# A nanobody against a DUF2513 domain-containing protein

The nanobody covered a mixed surface of helices, strands and loops on its target, a DUF2513 domain-containing protein from Gammaproteobacteria. Acidic and basic side chains lay there among polar and hydrophobic ones. All structures and binding effects described here were predicted by computation, and none was measured in an experiment.

Target sequence: MYDIHIEEFYRDCAVVLLQLYQSFPVKSSVFVEDVAGPDNPDEFGLHSPRFQACFGAMLWLESEGYMSFESTLRQEAIEQATLSALGLRLLNHLSDELAEEDNKLPNVEILRIALKNGTSTHLARLMIHLFSEYKNK

Starting nanobody: EVQLVESGGGVVQPGGSLRLSCAASGFTIDDSGISWVRQAPGKGPEWVSRIKAKTDTKYYADSVKGRFTISRDNSKNTLYLQMNSLRPEDTALYYCARWDQDEGGLASSSQGTLVTVSS

Structure prediction before any mutation:
């Protein structure tokens, strides 16, 4: 079991990658509200720590080479985003160790199932494995 | 299941106005942020406008600020896009879209309504 903010990080990464996969190869905008849920900003209009962390996960995904985007809408969204070759490969690969025999699924489908039906710890373990297997260096 | 059905497209002269509607079923219109997206012939999708969940906070692409207005009517479960001072470059297929976080991150979008701005 990982710290909550780390499990949230891996969940946010999975959701962002899934949204970009659905649009691929067409560039799209990814809104933090669509990943982390509605925000409860403070009286000064500052985004909550949960919302800020989700935006940080988007920046991390680009920094690590899983996707790219052309601009941001403040801290609300990334714009003109798409999967990199690495991100696409991570999602399309058929994983024997993550699926039942003869019913191999691409990792994107395994992630969809885990996000809908799995625990946050299970999803985090999947993402740790996938990021370990699909790295730029 | 979740559905979005749009209407209101058509042919209009430059400087004209149109109002697009997007009726939602299977969810409450203010439970998530909802966006208008357009796709011009031969181009990729362009985000146009968005209204946030639960609030009247609204965002616009720079290309439409001051000309387009997004709104929502919760009693009709319907999203609107009022488009004024239309230009030929606004010609596109317009559709509304949302992400359903509870359904494994699946997107729901309408099929689109064509807006043509030409003289």
């Amino acid at each position: 079991m990982y710290d909550i903010h780390i499990e949230e990080f891996y969940r946010d990464c999975a959701v962002v990658l899934l949204q970009l996969y659905q649009s691929f190869p067409v560039k799209s905008s990814v809104f933090v509200e669509d990943v982390a849920g509605p925000d409860n900003p403070d009286e000064f209009g500052l985004h909550s720590p949960r919302f800020q962390a989700c935006f940080g996960a988007m920046l991390w995904l680009e920094s690590e080479g899983y996707m790219s985007f052309e601009s941001t809408l403040r801290q609300e969204a990334i714009e003109q985003a798409t999967l990199s070759a690495l991100g696409l490969r991570l999602l399309n690969h058929l994983s024997d160790e993550l699926a039942e025999e003869d019913n191999k699924l691409p990792n994107v489908e395994i992630l969809r199932i885990a996000l809908k039906n799995g625990t946050s710890t299970h999803l985090a373990r999947l993402m740790i494995h996938l990021f370990s297997e699909y790295k730029n260096k | 299941e979740v559905q979005l059905v749009e209407s209101g497209g058509g042919v209009v002269q430059p400087g004209g106005s149109l109002r697009l509607s997007c009726a939602a079923s299977g969810f409450t219109i203010d439970d998530s942020g909802i966006s208008w997206v357009r796709q011009a012939p031969g181009k990729g999708p362009e985000w146009v406008s968005r209204i946030k969940a639960k609030t009247d906070t609204k965002y616009y692409a720079d290309s439409v600020k001051g000309r387009f207005t997004i709104s929502r009517d919760n009693s009709k479960n319907t999203l609107y896009l009022q488009m004024n001072s239309l230009r030929p470059e606004d010609t596109a297929l317009y559709y509304c879209a949302r992400w359903d976080q509870d359904e494994g991150g699946l997107a729901s979008s309408s099929q689109g309504t064509l807006v043509t701005v030409s003289s």

Residues are numbered sequentially along each chain, not by an antibody scheme. Each candidate was made from the best design at that point, called the parent, and compared with it.

## CDR2 and its flanking strand

Lys52 to Phe, in CDR2, was predicted to bind more tightly, and this candidate became the parent. The lysine had rested against target Glu33 and formed a salt bridge with target Glu76. The phenylalanine touched both and also reached target Phe31, suggesting that aromatic packing was worth more here than the charge pair. Elsewhere, binder Gly33 and Gln101 gained hydrogen bonds from their backbones to target Glu33 and Arg11, respectively, and Gln101 met target Val35.

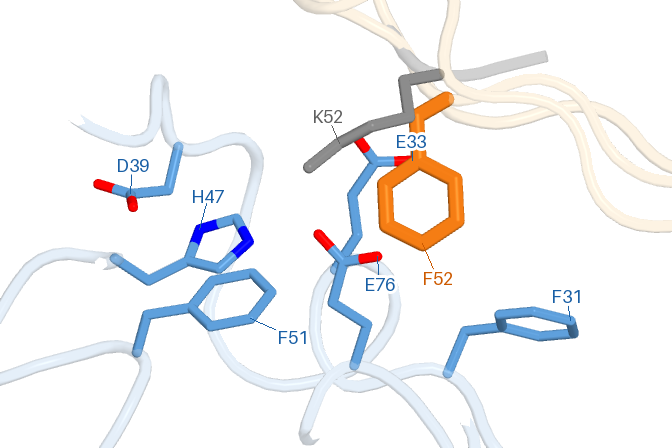
Lys52 to Phe, with the old side chain in gray, the new one in orange, and target residues including Phe31, Glu33 and Glu76 in blue. In every panel, a dashed line is a polar contact in that particular model; some don't hold up in repeat predictions, and the text doesn't count them.

Tyr59 to Gly, on the strand following CDR2, came out behind in the prediction and was dropped. The tyrosine had lain across target Leu73, Arg74 and Glu76, with a hydrogen bond to Glu76. Glycine, having no side chain, kept no lasting contact, which probably explained the setback. Binder Gln101 also lost its contacts with target Arg11 and Val35, and binder Asp102 lost a salt bridge to that arginine.

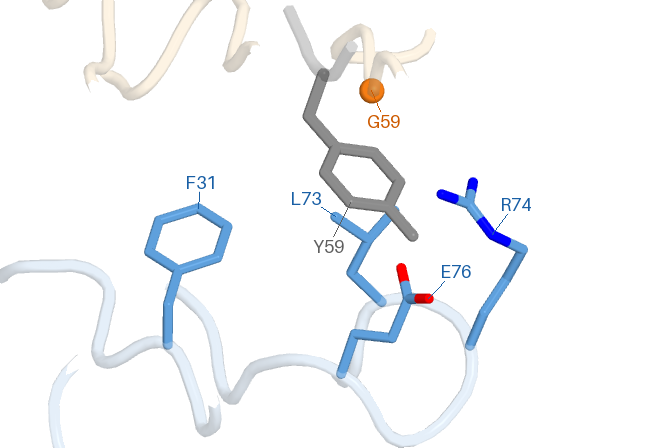
Tyr59 to Gly beside target Phe31, Leu73, Arg74 and Glu76.

## CDR3 and the target helices

Leu106 to Tyr, late in CDR3, left predicted binding about the same, so the parent stayed. A hydrogen bond from the leucine backbone to target Gln22 gave way to one between the tyrosine and target Gln19. Binder Arg50 gained packing against target Glu33, and binder Gln101 traded packing against target Val35 for a hydrogen bond to its backbone. Binder Gln101 and Asp102 both lost their links to target Arg11, so gains and losses may have cancelled.

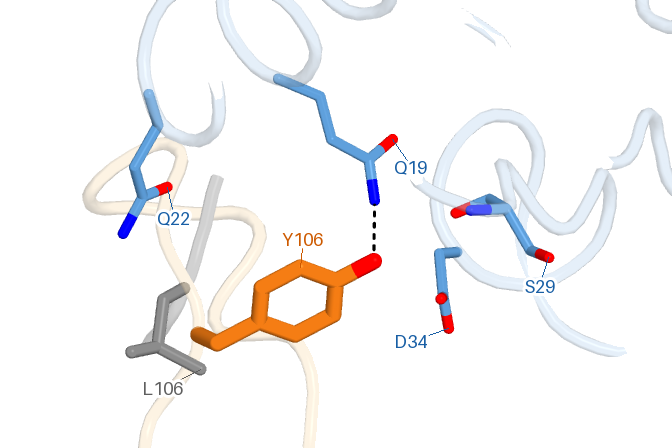
Leu106 to Tyr with target Gln19, Gln22, Ser29 and Asp34.

Gly104 to Leu, in the middle of CDR3, was predicted to be advantageous and was carried forward. The glycine had made a backbone-to-backbone hydrogen bond with target Gln19. The leucine instead settled against target Leu18, Leu115 and Lys116, where two leucines and the aliphatic stem of a lysine offered a nonpolar patch. Covering it apparently outweighed the loss of the Gly33 and Gln101 contacts that the binder had acquired along with Phe52.

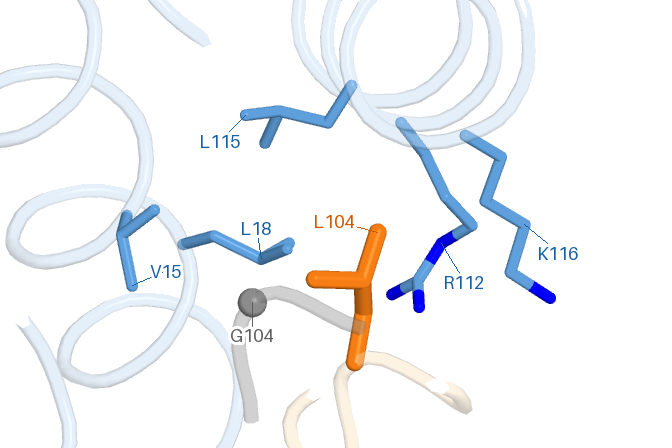
Gly104 to Leu among target Val15, Leu18, Arg112, Leu115 and Lys116.

Leu106 to Tyr, repeated on the parent containing Leu104, came out ahead in the prediction and was kept. The leucine had only grazed target Gln22, and the tyrosine made similarly faint contact with target Gln19, Gln22 and Ser29. Binder Trp47 lost its packing with target Leu73, as did binder Tyr59 with target Arg74. These contacts did not explain the gain, but the differing outcomes of the same mutation suggested that its value depended on the rest of the loop.

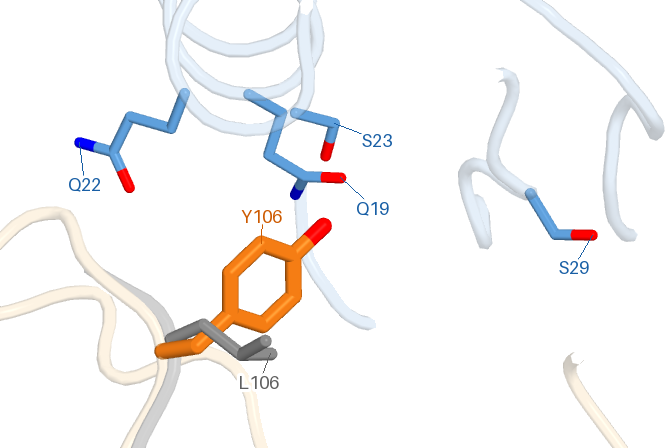
Leu106 to Tyr with target Gln19, Gln22, Ser23 and Ser29.

## CDR1 and the edge of CDR3

Ile29 to Val, in CDR1, was predicted to be tolerated without benefit and was not retained. Neither side chain engaged the target in a sustained way, so shortening it by one carbon presumably mattered little to the interface.

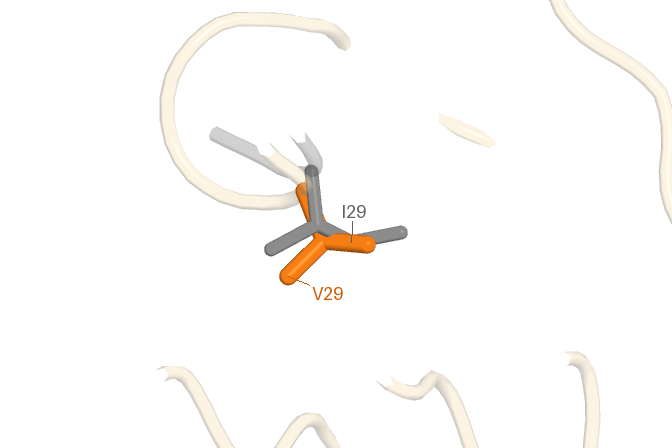
Ile29 to Val, with no target residue near enough to be drawn.

With Gly105 to Asn, in CDR3, predicted binding was essentially unchanged, and the parent kept its glycine. The asparagine turned a glancing contact with target Gln22 into a hydrogen bond, while binder Lys54 came against target Pro38. A hydrogen bond between surface amides replaces bonds to water, which may be why it brought no net advantage.

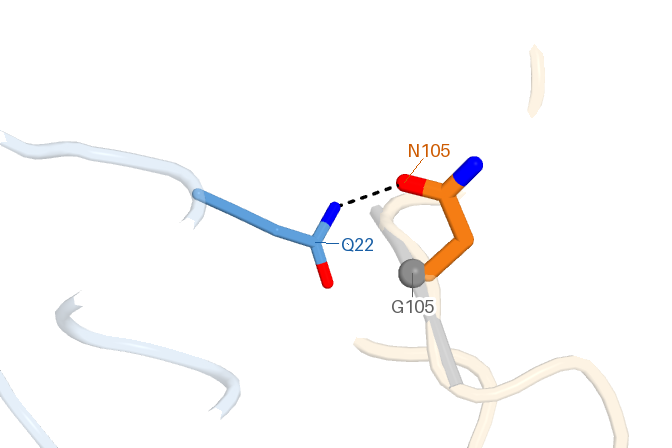
Gly105 to Asn next to target Gln22.

Asp31 to Glu, in CDR1, came out level with the parent in the prediction and was set aside. Both acids merely brushed target Pro38, so the longer side chain seemed to find no new partner. Binder Trp47 regained contact with target Leu73, to no evident effect.

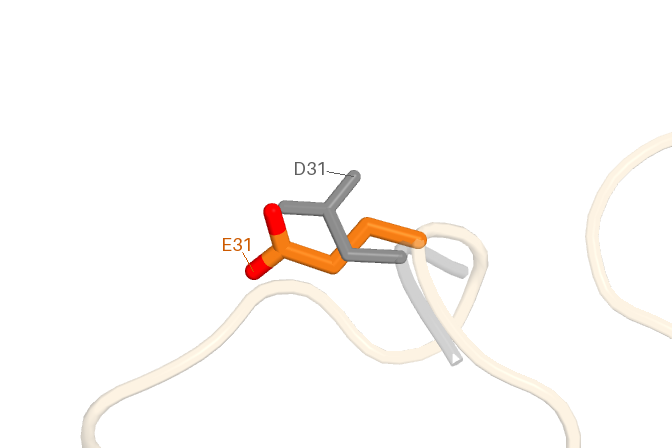
Asp31 to Glu, with no target residue within drawing distance.

## The CDR2 region against the target strands and loop

Tyr59 to Phe was predicted to bind more weakly, and the tyrosine stayed. The phenylalanine ring still lay against target Leu73 and Glu76 and added target Arg74, but without the hydroxyl it could not make the hydrogen bond to Glu76. Binder Arg50 also lost its packing with target Glu33. Together with the glycine candidate, this suggested that the position needed a hydrogen-bond donor held within reach of the carboxylate, and that a ring alone was insufficient.

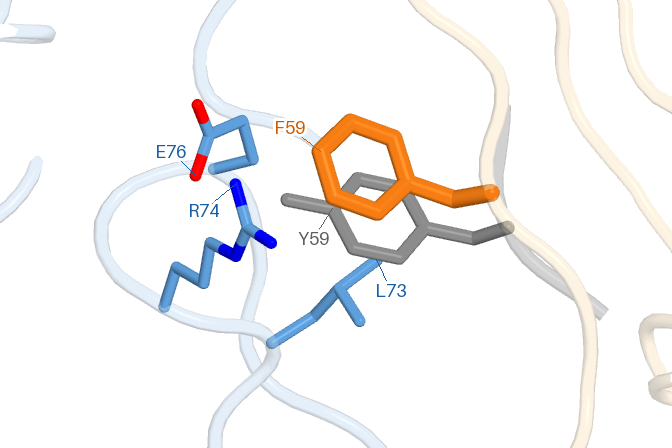
Tyr59 to Phe beside target Leu73, Arg74 and Glu76.

Thr55 to Gly, in the CDR2 turn, made no appreciable difference to predicted binding and was not adopted. The threonine had leaned on target Asn40, which the glycine scarcely reached. That contact with the target loop therefore appeared to contribute little.

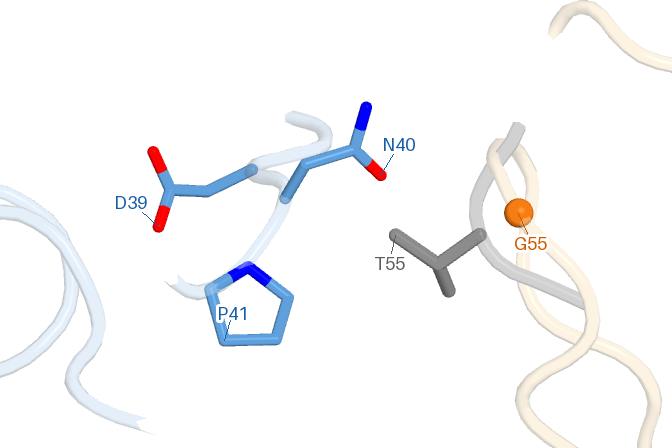
Thr55 to Gly near target Asp39, Asn40 and Pro41.

Predicted binding was weaker with Thr57 to Tyr, toward the end of CDR2, and the candidate was discarded. The threonine had lightly touched target Glu76, whereas the larger tyrosine found no stable contact. Packing between binder Arg50 and target Glu33 was lost as well. Replacing a small, beta-branched residue with a bulky ring may have unsettled its neighbours, though the contacts gave no firm explanation.

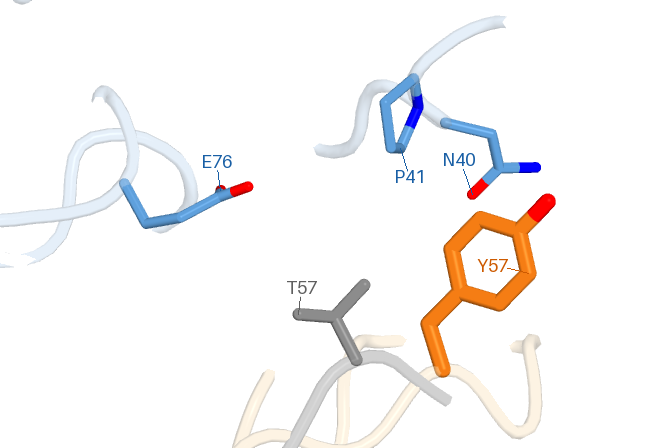
Thr57 to Tyr with target Asn40, Pro41 and Glu76.

## CDR3 and CDR2 across the interface

Asp102 to Pro, in CDR3, was predicted to be damaging and was not kept. The aspartate had been in marginal contact with target Lys116, and the proline only skimmed target Arg11 and Val15. Meanwhile, binder Leu104 lost its packing with target Leu18 and its backbone hydrogen bond to target Gln22, and binder Pro45 parted from target Val26. Proline restricts the backbone, so it plausibly shifted the loop and partly unseated Leu104.

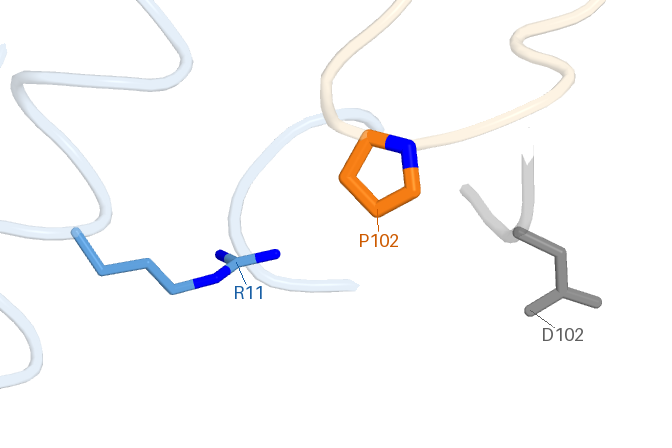
Asp102 to Pro near target Arg11, with the old binder laid onto the new pose.

Phe52 to His in CDR2, combined with Leu104 to Gly in CDR3, was predicted to bind far worse, and the parent stood. In the parent, Phe52 had contacted target Phe31, Glu33 and Glu76, while Leu104 had covered target Leu18, Leu115 and Lys116 and bonded through its backbone to target Gln22. The candidate could not be placed reliably on the target, so its contacts were unknown. Removing hydrophobic side chains from two patches at once was a likely cause, but the share of each mutation could not be separated.

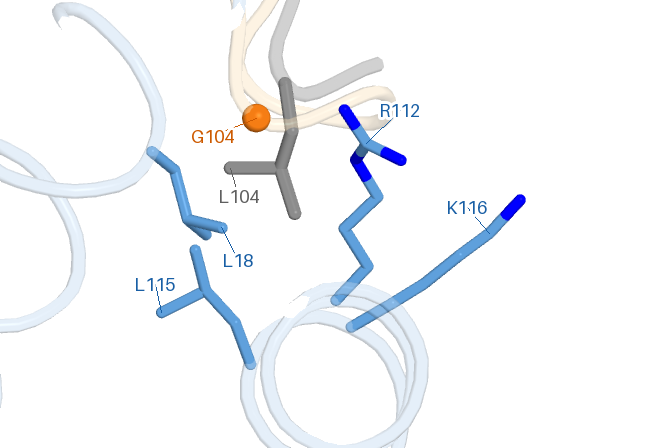
Leu104 to Gly with target Leu18, Arg112, Leu115 and Lys116.

Asp102 to Ser was predicted to be neutral, and the aspartate remained. Like the aspartate, the serine only just reached target Lys116, and no other contacts changed. The negative charge thus seemed dispensable, supporting the inference that proline had done its harm through the backbone.

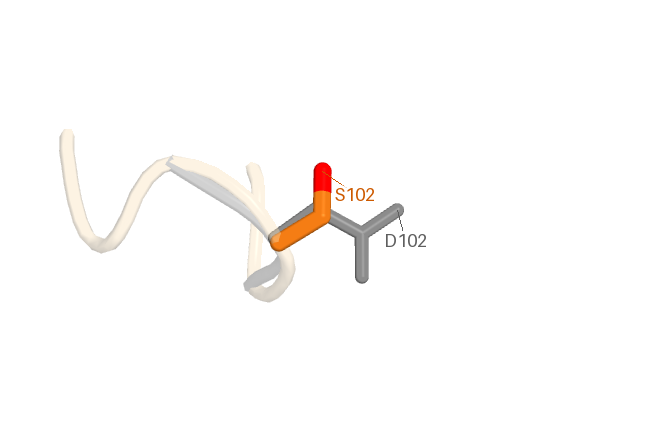
Asp102 to Ser, with no target residue close enough to appear.

Gln101 to Phe together with Gly105 to Asn, both in CDR3, was predicted to bind better, and both mutations were kept. The glutamine had hovered at the edge of target Arg11, Val15 and Asp34, whereas the phenylalanine pressed against target Asp34 and Val35. Binder position 105 stayed in faint contact with target Gln22. Binder Thr55 also met target Pro41, binder Trp99 hydrogen-bonded to the backbone of target Asp34, and binder Glu103 formed a salt bridge with target Lys116. Since Asn105 alone had been neutral on the same parent, the new ring was the likelier source of the gain, although it was never tested without Asn105.

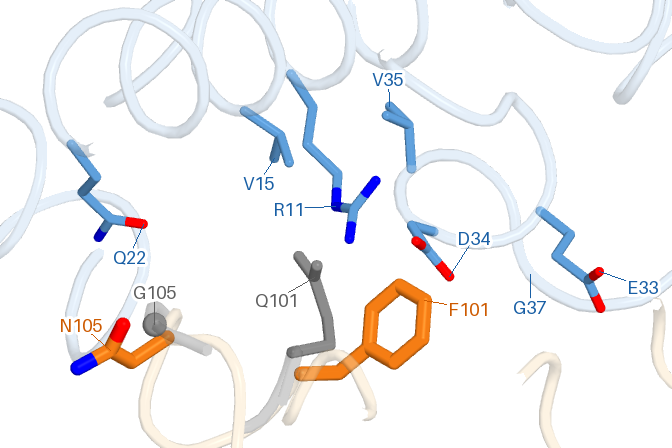
Gln101 to Phe and Gly105 to Asn, with target residues including Arg11, Val15, Gln22, Asp34 and Val35.

## The whole interface

That candidate was the best design overall and was predicted to bind far more tightly than the starting nanobody, with a confidently modelled interface. It carried Lys52 to Phe, Gln101 to Phe, Gly104 to Leu, Gly105 to Asn and Leu106 to Tyr.

Final nanobody: EVQLVESGGGVVQPGGSLRLSCAASGFTIDDSGISWVRQAPGKGPEWVSRIFAKTDTKYYADSVKGRFTISRDNSKNTLYLQMNSLRPEDTALYYCARWDFDELNYASSSQGTLVTVSS

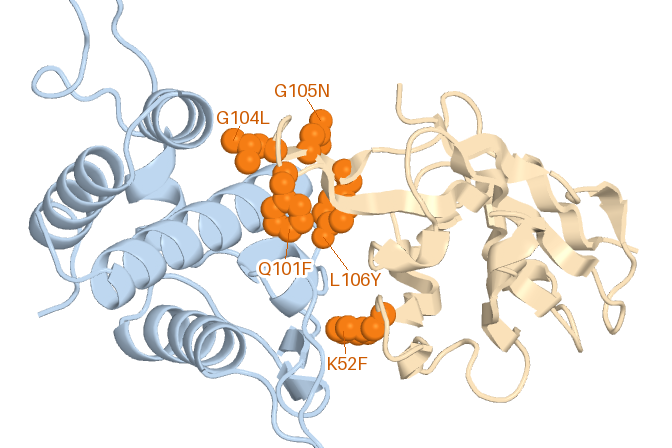
The final complex, with the target in pale blue, the binder in pale orange, and side chains that differ from the start as orange spheres.

The predictions favored hydrophobic side chains at three binder positions: an aromatic ring at 52 beside target Phe31, a leucine at 104 against target Leu18, Leu115 and Lys116, and probably a ring at 101 over target Asp34 and Val35. They preferred tyrosine at 59, whose hydroxyl could reach target Glu76. With Leu104 present, they also preferred tyrosine at 106, which in the final model hydrogen-bonded to target Asp34.

Several binder residues contributed to the modelled interface but were never varied. Arg50 formed salt bridges with target Glu33 and Asp34, the Ala53 backbone bonded to target Glu33, Trp99 lay against target Gln19 and Asp34, and Glu103 paired with target Lys116. The single mutations tried at binder positions 29, 31, 55 and 105, and serine at 102, made little predicted difference. The predictions argued against removing the hydroxyl or the whole side chain of Tyr59, placing tyrosine at 57 or proline at 102, and above all giving up Phe52 and Leu104 together.